The target is a ribosomal protein eL8/eL30/eS12/Gadd45 domain-containing protein from Tubulinosematidae.

Target sequence: MSEEQSSLNLALSQVFSVAKGHNQLVVGFRQVASILQREKPKFVCIAKDMESQANSILLALCKKSEIPVIYIETRKELASLAGKGGKIGVIALKDFVFATTGRSFISNLLKDMTLSNQ

Starting nanobody binder, numbered sequentially: QVQLVESGGGLVQAGGSLRLSCAASGFTSRILFAAWYRQAPGKEREWVAAIRMENGTTRYADSVKGRFTISRDNAKNTVYLQMNSLKPEDTAVYYCNVLVKRNSWTLSLYWGQGTQVTVSA

This is the structural model for those sequences.
């Protein structure tokens, strides 16, 4: 629906749901840090209340590989976006899988990031 | 650190108007998008309106079109929601939500703490 394209939260929830159903969602510090050294995920979400040293490591890995980072306020909120209970400090999206309105919103947003600086 | 403070909520009679403000402080980068959400008791948080800060393009939920206007003041790092022709069903806590470009590869989503709007019949 058109309202999903007006909200990052709705777009993230949609693309996370699709990616999770196709094993394209990577969850947790160790797993995300590992794939950042071997693969190029589409983007990484980091919770702001993640331990600061873990955040610094992830940020450095993302910067090295030019992977976009989206900060979310809390681990509880990030888990909720992925349709999970509890707390999640970091999620990487490996692939969008399908064309969705959420994918379009996020892809355009990420393009605007790089174009305005390049 | 970016902090968001909503203000302008209160009690108003149906048919009345309120203007909500969301002031961002500690800003080190450009706000790309701003949005208002609301949450009534016992309901899920719902999107109300959004604005693209660069060009002022706005979008509205069908339930508020023609009654609410989102606007911005880039010089004050402030986003507004003008709410006219208020109805009891507009009663909710209103949250501002901003997306900030921190640098060339990082974005950050921020939520305000909310301001109560109560519309009496």
């Amino acid at each position: 629906m058109s309202e999903e394209q007006s909200s990052l939260n709705l777009a993230l929830s949609q693309v996370f749901s699709v990616a999770k159903g196709h094993n394209q969602l990577v969850v947790g510090f160790r797993q995300v840090a590992s794939i950042l050294q071997r693969e190029k995920p589409k983007f990484v979400c980091i919770a702001k209340d993640m331990e600061s040293q873990a955040n610094s490591i992830l940020l450095a890995l993302c910067k090295k590989s030019e992977i976009p980072v989206i900060y979310i306020e809390t681990r509880k909120e990030l888990a909720s976006l992925a349709g999970k209970g509890g707390k999640i400090g970091v999620i990487a999206l490996k692939d969008f899988v399908f064309a969705t309105t959420g994918r379009s919103f996020i892809s355009n947003l990420l393009k605007d990031m790089t174009l305005s600086n390049q | 650190q970016v902090q968001l403070v909503e203000s302008g909520g209160g009690l108003v009679q149906a048919g009345g108007s309120l203007r909500l403000s969301c002031a961002a402080s500690g800003f080190t980068s450009r706000i790309l998008f701003a949005a208002w959400y609301r949450q009534a008791p016992g309901k899920e948080r719902e999107w109300v309106a959004a604005i693209r800060m660069e060009n002022g393009t706005t979008r509205y939920a069908d339930s508020v079109k023609g009654r609410f206007t989102i606007s911005r003041d880039n010089a004050k790092n402030t986003v507004y929601l003008q709410m006219n022709s208020l109805k009891p069903e507009d009663t909710a806590v209103y949250y501002c939500n901003v997306l900030v470009k921190r640098n060339s590869w990082t974005l950050s989503l921020y939520w305000g703490q909310g301001t109560q709007v109560t519309v009496s019949a």

Every structure and every effect on binding here is a computed prediction, not a measurement.

## Mutant 1

Q: Consider Leu109Asn in the binder's CDR3. Does it raise, lower, or preserve predicted binding?

A: Lowers it, so the starting design remains our template, the best design so far. Asparagine keeps the backbone hydrogen bonds to target Lys48 and Tyr71 but loses leucine's contacts with Leu8 and Ile72. That greasy patch probably suits an amide poorly.

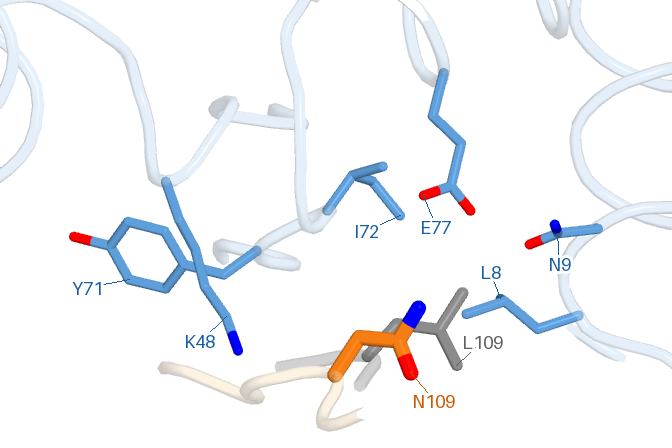
Leu109Asn near target Leu8, Tyr71 and Ile72, with the old side chain gray, the new one orange and target residues blue. The close-ups each come from a single predicted structure, whose polar contacts are dashed; a bond that most other predictions lack is treated as absent in the text.

## Mutant 2

Q: Is the CDR3 variant Leu99Arg predicted to bind more tightly than the template?

A: No; modelled binding is far weaker. Leucine rests against target Leu8 and Leu109, whereas the mutant cannot be placed reliably. Burying a charge between leucines is the likely problem.

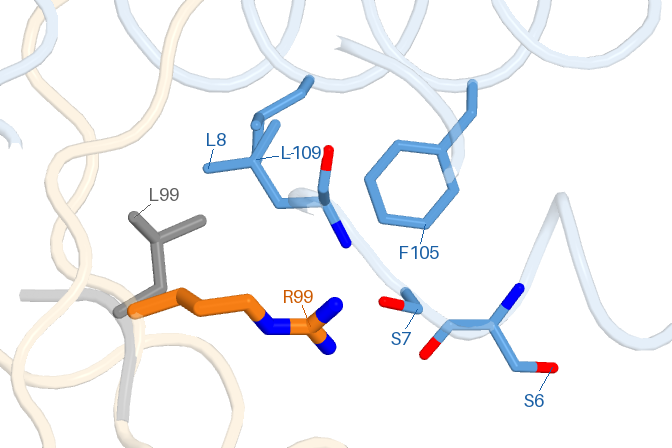
Leu99Arg, overlaid on the template's pose, near target Leu8 and Leu109.

## Mutant 3

Q: Choose one label for Leu107Ala in CDR3: beneficial, detrimental, or neutral?

A: Beneficial, by prediction, and it becomes the template. Alanine gives up target Ile70 and Leu109 but still touches Met113 and pairs its backbone with Val69 and Tyr71. Binder Leu32 and Glu54 now reach target Asp112, so a smaller side chain may let the binder settle better.

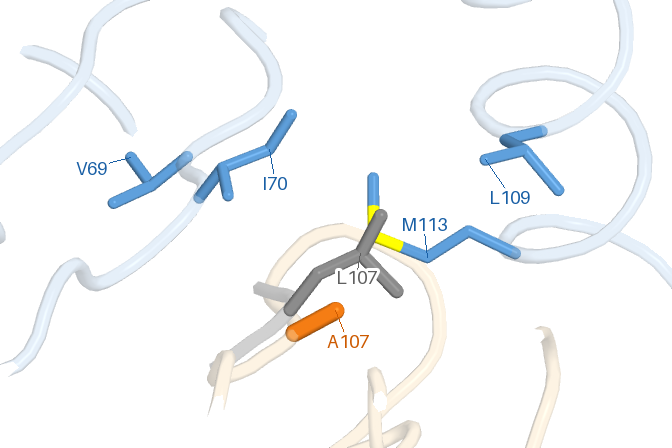
Leu107Ala among target Val69, Ile70, Leu109 and Met113.

## Mutant 4

Q: Does predicted binding rise after Arg52Val/Arg102Ser/Tyr110His, in CDR2 and CDR3?

A: No, it falls. Val52 cannot keep arginine's salt bridge to target Asp112, and Ser102 loses target Tyr71. His110 hydrogen-bonds to target Lys48, where tyrosine leaned. The missing bridge is a suspect, but the swaps come together.

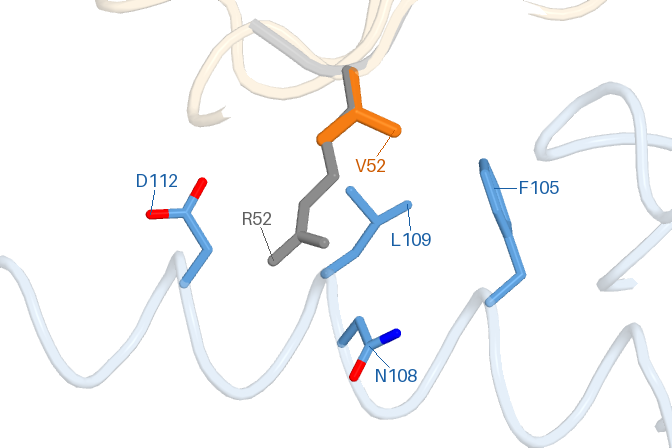
Arg52Val near target Phe105, Asn108 and Asp112.

## Mutant 5

Q: True or false: Leu32Gln/Ser104Gln/Ser108Pro, in CDR1 and CDR3, weakens predicted binding?

A: True, it becomes far weaker, with no dependable model of the complex. In the template, Leu32 meets target Asp112 and Met113, while both serines only graze the target. Proline might distort the backbone-paired stretch of CDR3, though no swap is isolated.

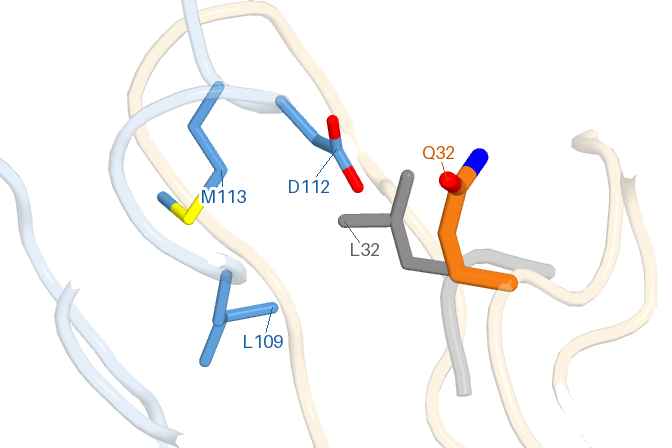
Leu32Gln near target Leu109, Asp112 and Met113.

## Mutant 6

Q: Give a verdict on Arg52Gly/Ala107Phe/Leu109Ile, in CDR2 and CDR3: tighter, looser, or same binding?

A: Much looser, as modelled. Ile109 keeps leucine's contacts, and Phe107 trades target Met113 for Ile70, Leu109 and Leu110. Gly52, however, forfeits the bridge to target Asp112. Lost charge, added bulk or both could be responsible.

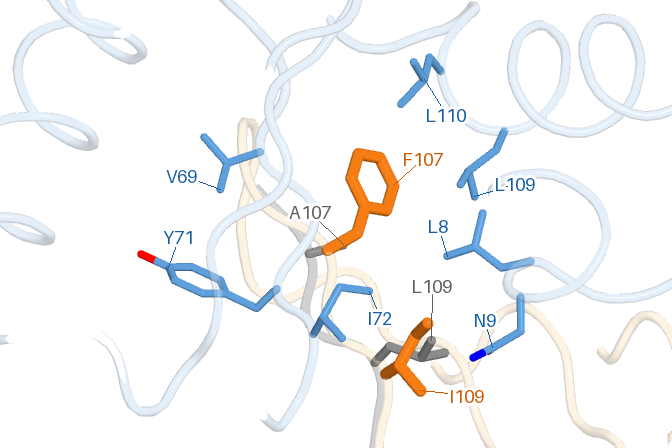
Ala107Phe/Leu109Ile near target Leu8, Tyr71, Ile72 and Leu110.

## Mutant 7

Q: Consider Leu99Val/Ser104Pro/Thr106Val, all in CDR3. Does it raise, lower, or preserve predicted binding?

A: Raises it, and all three swaps enter the template. Val99 still meets target Leu8 and Leu109, and Pro104, like serine, only brushes the target. Binder position 106 shifts from target Val69 to Tyr71, whose ring may prefer valine's methyl to threonine's hydroxyl. No swap can claim the gain alone.

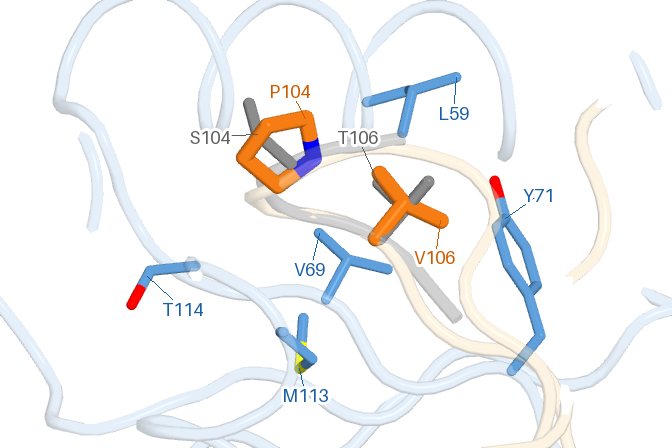
Ser104Pro/Thr106Val near target Val69, Tyr71, Met113 and Thr114.

## Mutant 8

Q: Is Phe33Met/Asn97Leu/Pro104Val, in CDR1 and CDR3, expected to bind more tightly than the template?

A: No; computed binding is far weaker. Met33 keeps target Phe105 and Leu109 but loses Asn108. Leu97 stays marginal, and Val104 gains target Thr114. Meanwhile, binder Trp105 leaves target Leu59, Cys62 and Lys63 for Glu66, and unseating that large ring may be costly.

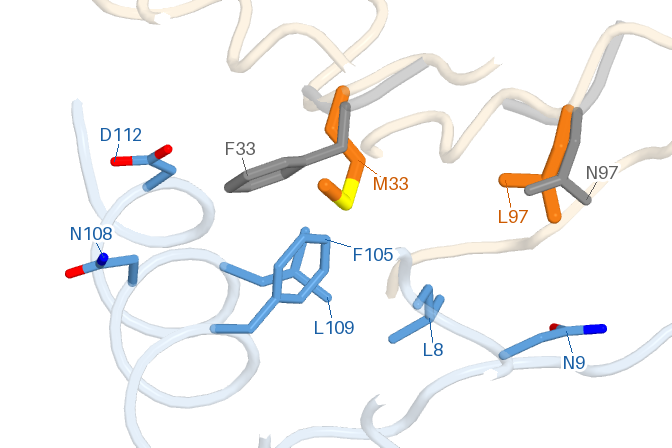
Phe33Met/Asn97Leu near target Asn9, Phe105, Asn108 and Leu109.

## Mutant 9

Q: Which label fits Arg52Asn in CDR2: beneficial, detrimental, or neutral?

A: Strongly detrimental, by prediction. Arginine lies along target Asn108 and forms a salt bridge with Asp112, which short, neutral asparagine scarcely reaches. This lone swap suggests that length and positive charge matter here, in line with the valine and glycine mutants.

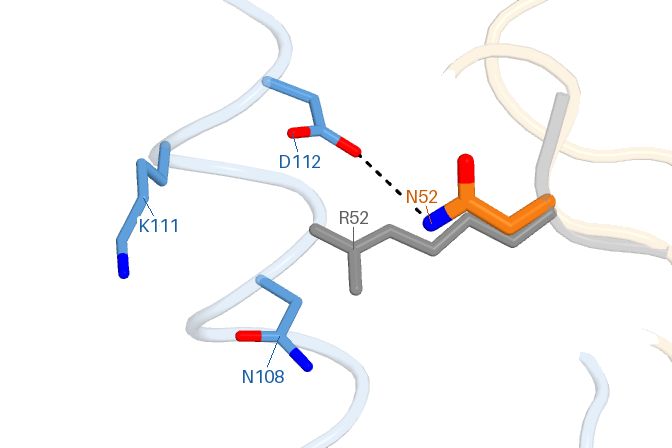
Arg52Asn near target Asn108, Lys111 and Asp112.

## Mutant 10

Q: Does predicted binding rise after Pro104Ser in CDR3?

A: Yes, it rises, and serine returns to the template. Both residues only skim target Met113 and Thr114, so the contacts do not explain why. Mutant 7 probably improved despite its proline.

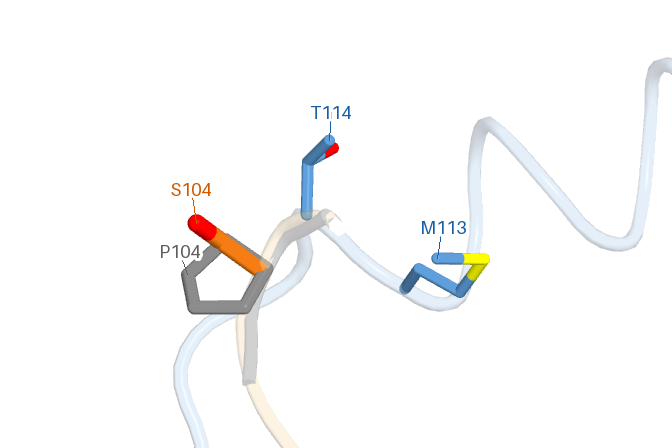
Pro104Ser beside target Met113 and Thr114.

## Mutant 11

Q: True or false: Thr57Ile in CDR2 makes a weaker predicted binder?

A: False; modelled binding barely shifts, and the template stays. Neither side chain holds a lasting contact with the target, which probably makes the hydroxyl dispensable.

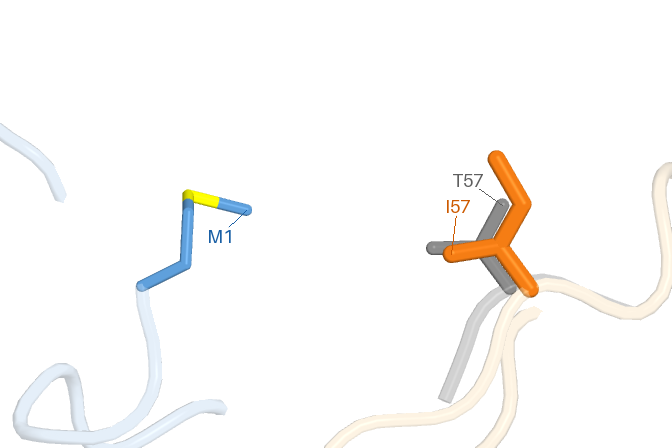
Thr57Ile with target Met1.

## Mutant 12

Q: What is the verdict on Glu54Met/Arg59Leu/Ser108Ile, in CDR2 and CDR3: tighter, looser, or same?

A: About the same, as computed, so none is kept. Met54 removes a negative charge beside target Asp112. Leu59 settles against target Glu4 and Ser6, and Ile108 against target Lys48 and Tyr71, firming up glancing contacts. Binder Tyr110 loses Lys48, however, so gains and losses may cancel.

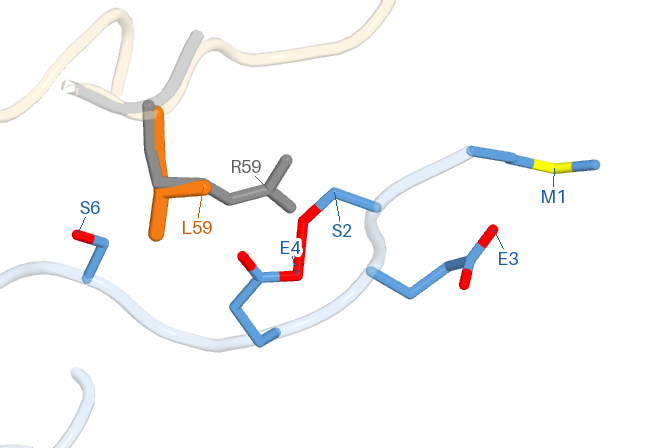
Arg59Leu near target Glu3, Glu4 and Ser6.

## Mutant 13

Q: Consider Leu32Arg/Arg52Tyr/Arg59Pro, in CDR1 and CDR2. Does it raise, lower, or preserve predicted binding?

A: Lowers it sharply. Arg32 takes over the bridge to target Asp112 but loses leucine's contacts with Leu109 and Met113. Tyr52 turns to target Phe105, and Pro59 remains peripheral. In this combination, a relocated salt bridge is apparently not enough.

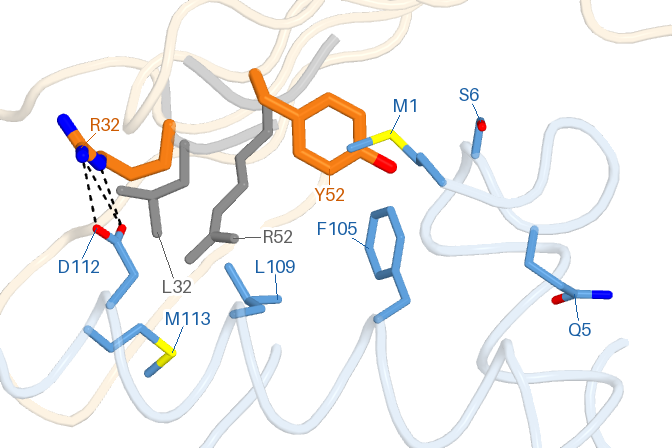
Leu32Arg/Arg52Tyr near target Phe105, Leu109, Asp112 and Met113.

## Mutant 14

Q: Is Ile31Leu/Phe33Tyr/Val99Leu, in CDR1 and CDR3, predicted to bind more tightly than the template?

A: Yes, modelled binding is tighter, and this is the new template. Tyr33 keeps target Phe105 and Leu109, trades Asn108 for Ser7 and Leu8, and hydrogen-bonds to Leu8's backbone. Leu99 retains target Leu8 but not Leu109, while position 31 stays out of contact. Binder Arg30 also gains a hydrogen bond to target Asp112's backbone. Tyrosine's hydroxyl plausibly helps, but it is not tested alone.

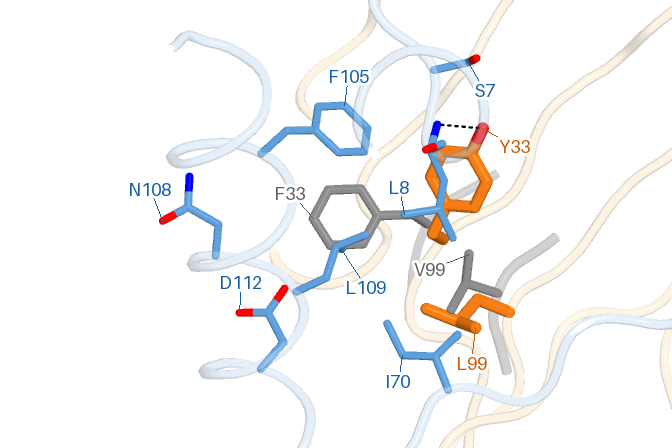
Phe33Tyr/Val99Leu near target Ser7, Leu8, Phe105 and Leu109.

## Mutant 15

Q: Choose one label for Arg59Ser in CDR2: beneficial, detrimental, or neutral?

A: Neutral, by prediction, and arginine stays. It touches target Glu4, whereas serine meets Gln5 and hydrogen-bonds to Ser6's backbone. This terminal loop of the target seems to accept varied partners.

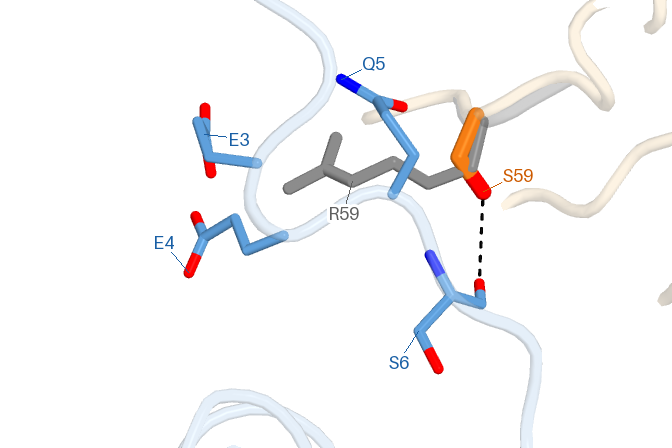
Arg59Ser near target Glu4, Gln5 and Ser6.

## Mutant 16

Q: Does predicted binding rise after Ser29Arg/Arg30Leu/Leu32Trp in CDR1?

A: No, it falls steeply. Position 29 stays marginal, but Leu30 loses arginine's hydrogen bonds to target Asp112 and Asn117. Trp32 adds target Leu109, while binder Tyr33 loses target Ser7 and Leu8. The extra bulk may displace the loop, though the blame cannot be divided.

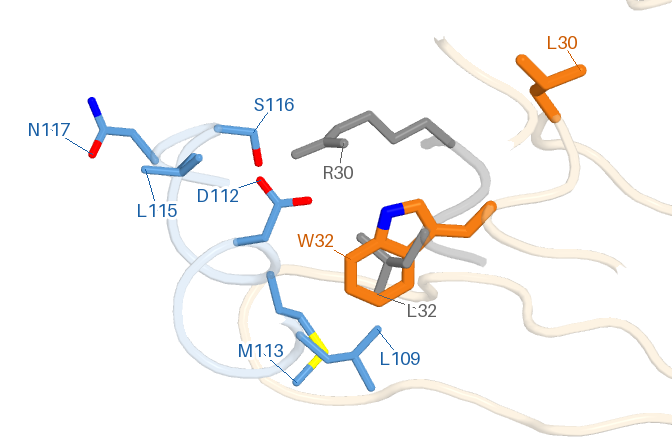
Arg30Leu/Leu32Trp near target Leu109, Asp112, Met113 and Asn117.

## What the predictions favor

The best design is mutant 14, which differs from the start by Ile31Leu/Phe33Tyr/Thr106Val/Leu107Ala. Its predicted binding is far better than the start's, and its interface is modelled with confidence.

Final sequence: QVQLVESGGGLVQAGGSLRLSCAASGFTSRLLYAAWYRQAPGKEREWVAAIRMENGTTRYADSVKGRFTISRDNAKNTVYLQMNSLKPEDTAVYYCNVLVKRNSWVASLYWGQGTQVTVSA

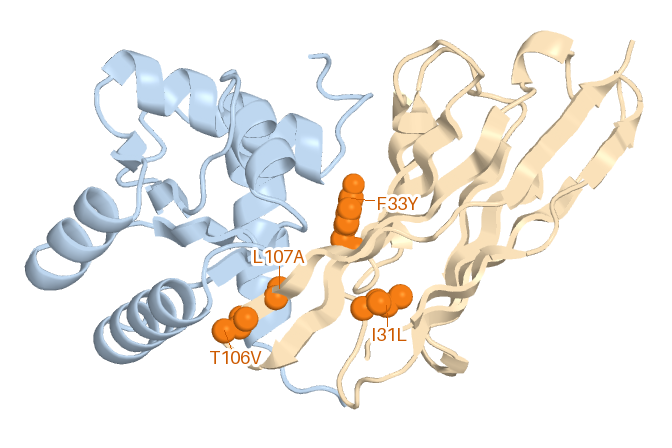
The final complex, with the target pale blue, the binder pale orange and side chains that differ from the start as orange spheres.

The predictions favor a CDR3 whose positions 105, 107 and 109 pair their backbones with the target strand at Val69 and Tyr71. Along it, the best design has a large tryptophan at 105 against a target helix, valine at 106 and a small alanine at 107. Binder positions 99 and 109 favor aliphatic side chains facing target Leu8.

Around target Asp112, the clearest preference is for the binder's long, positive Arg52. Combined swaps also point, less firmly, to a hydrogen-bonding arginine at binder position 30, leucine at 32 and an aromatic ring at 33. Positions 57 and 59 appear tolerant.

The predictions argue against giving the binder a charge at 99, an amide at 109, bulk at 107 or proline at 104 and perhaps 108. Every mutant that removes Arg52 fares worse.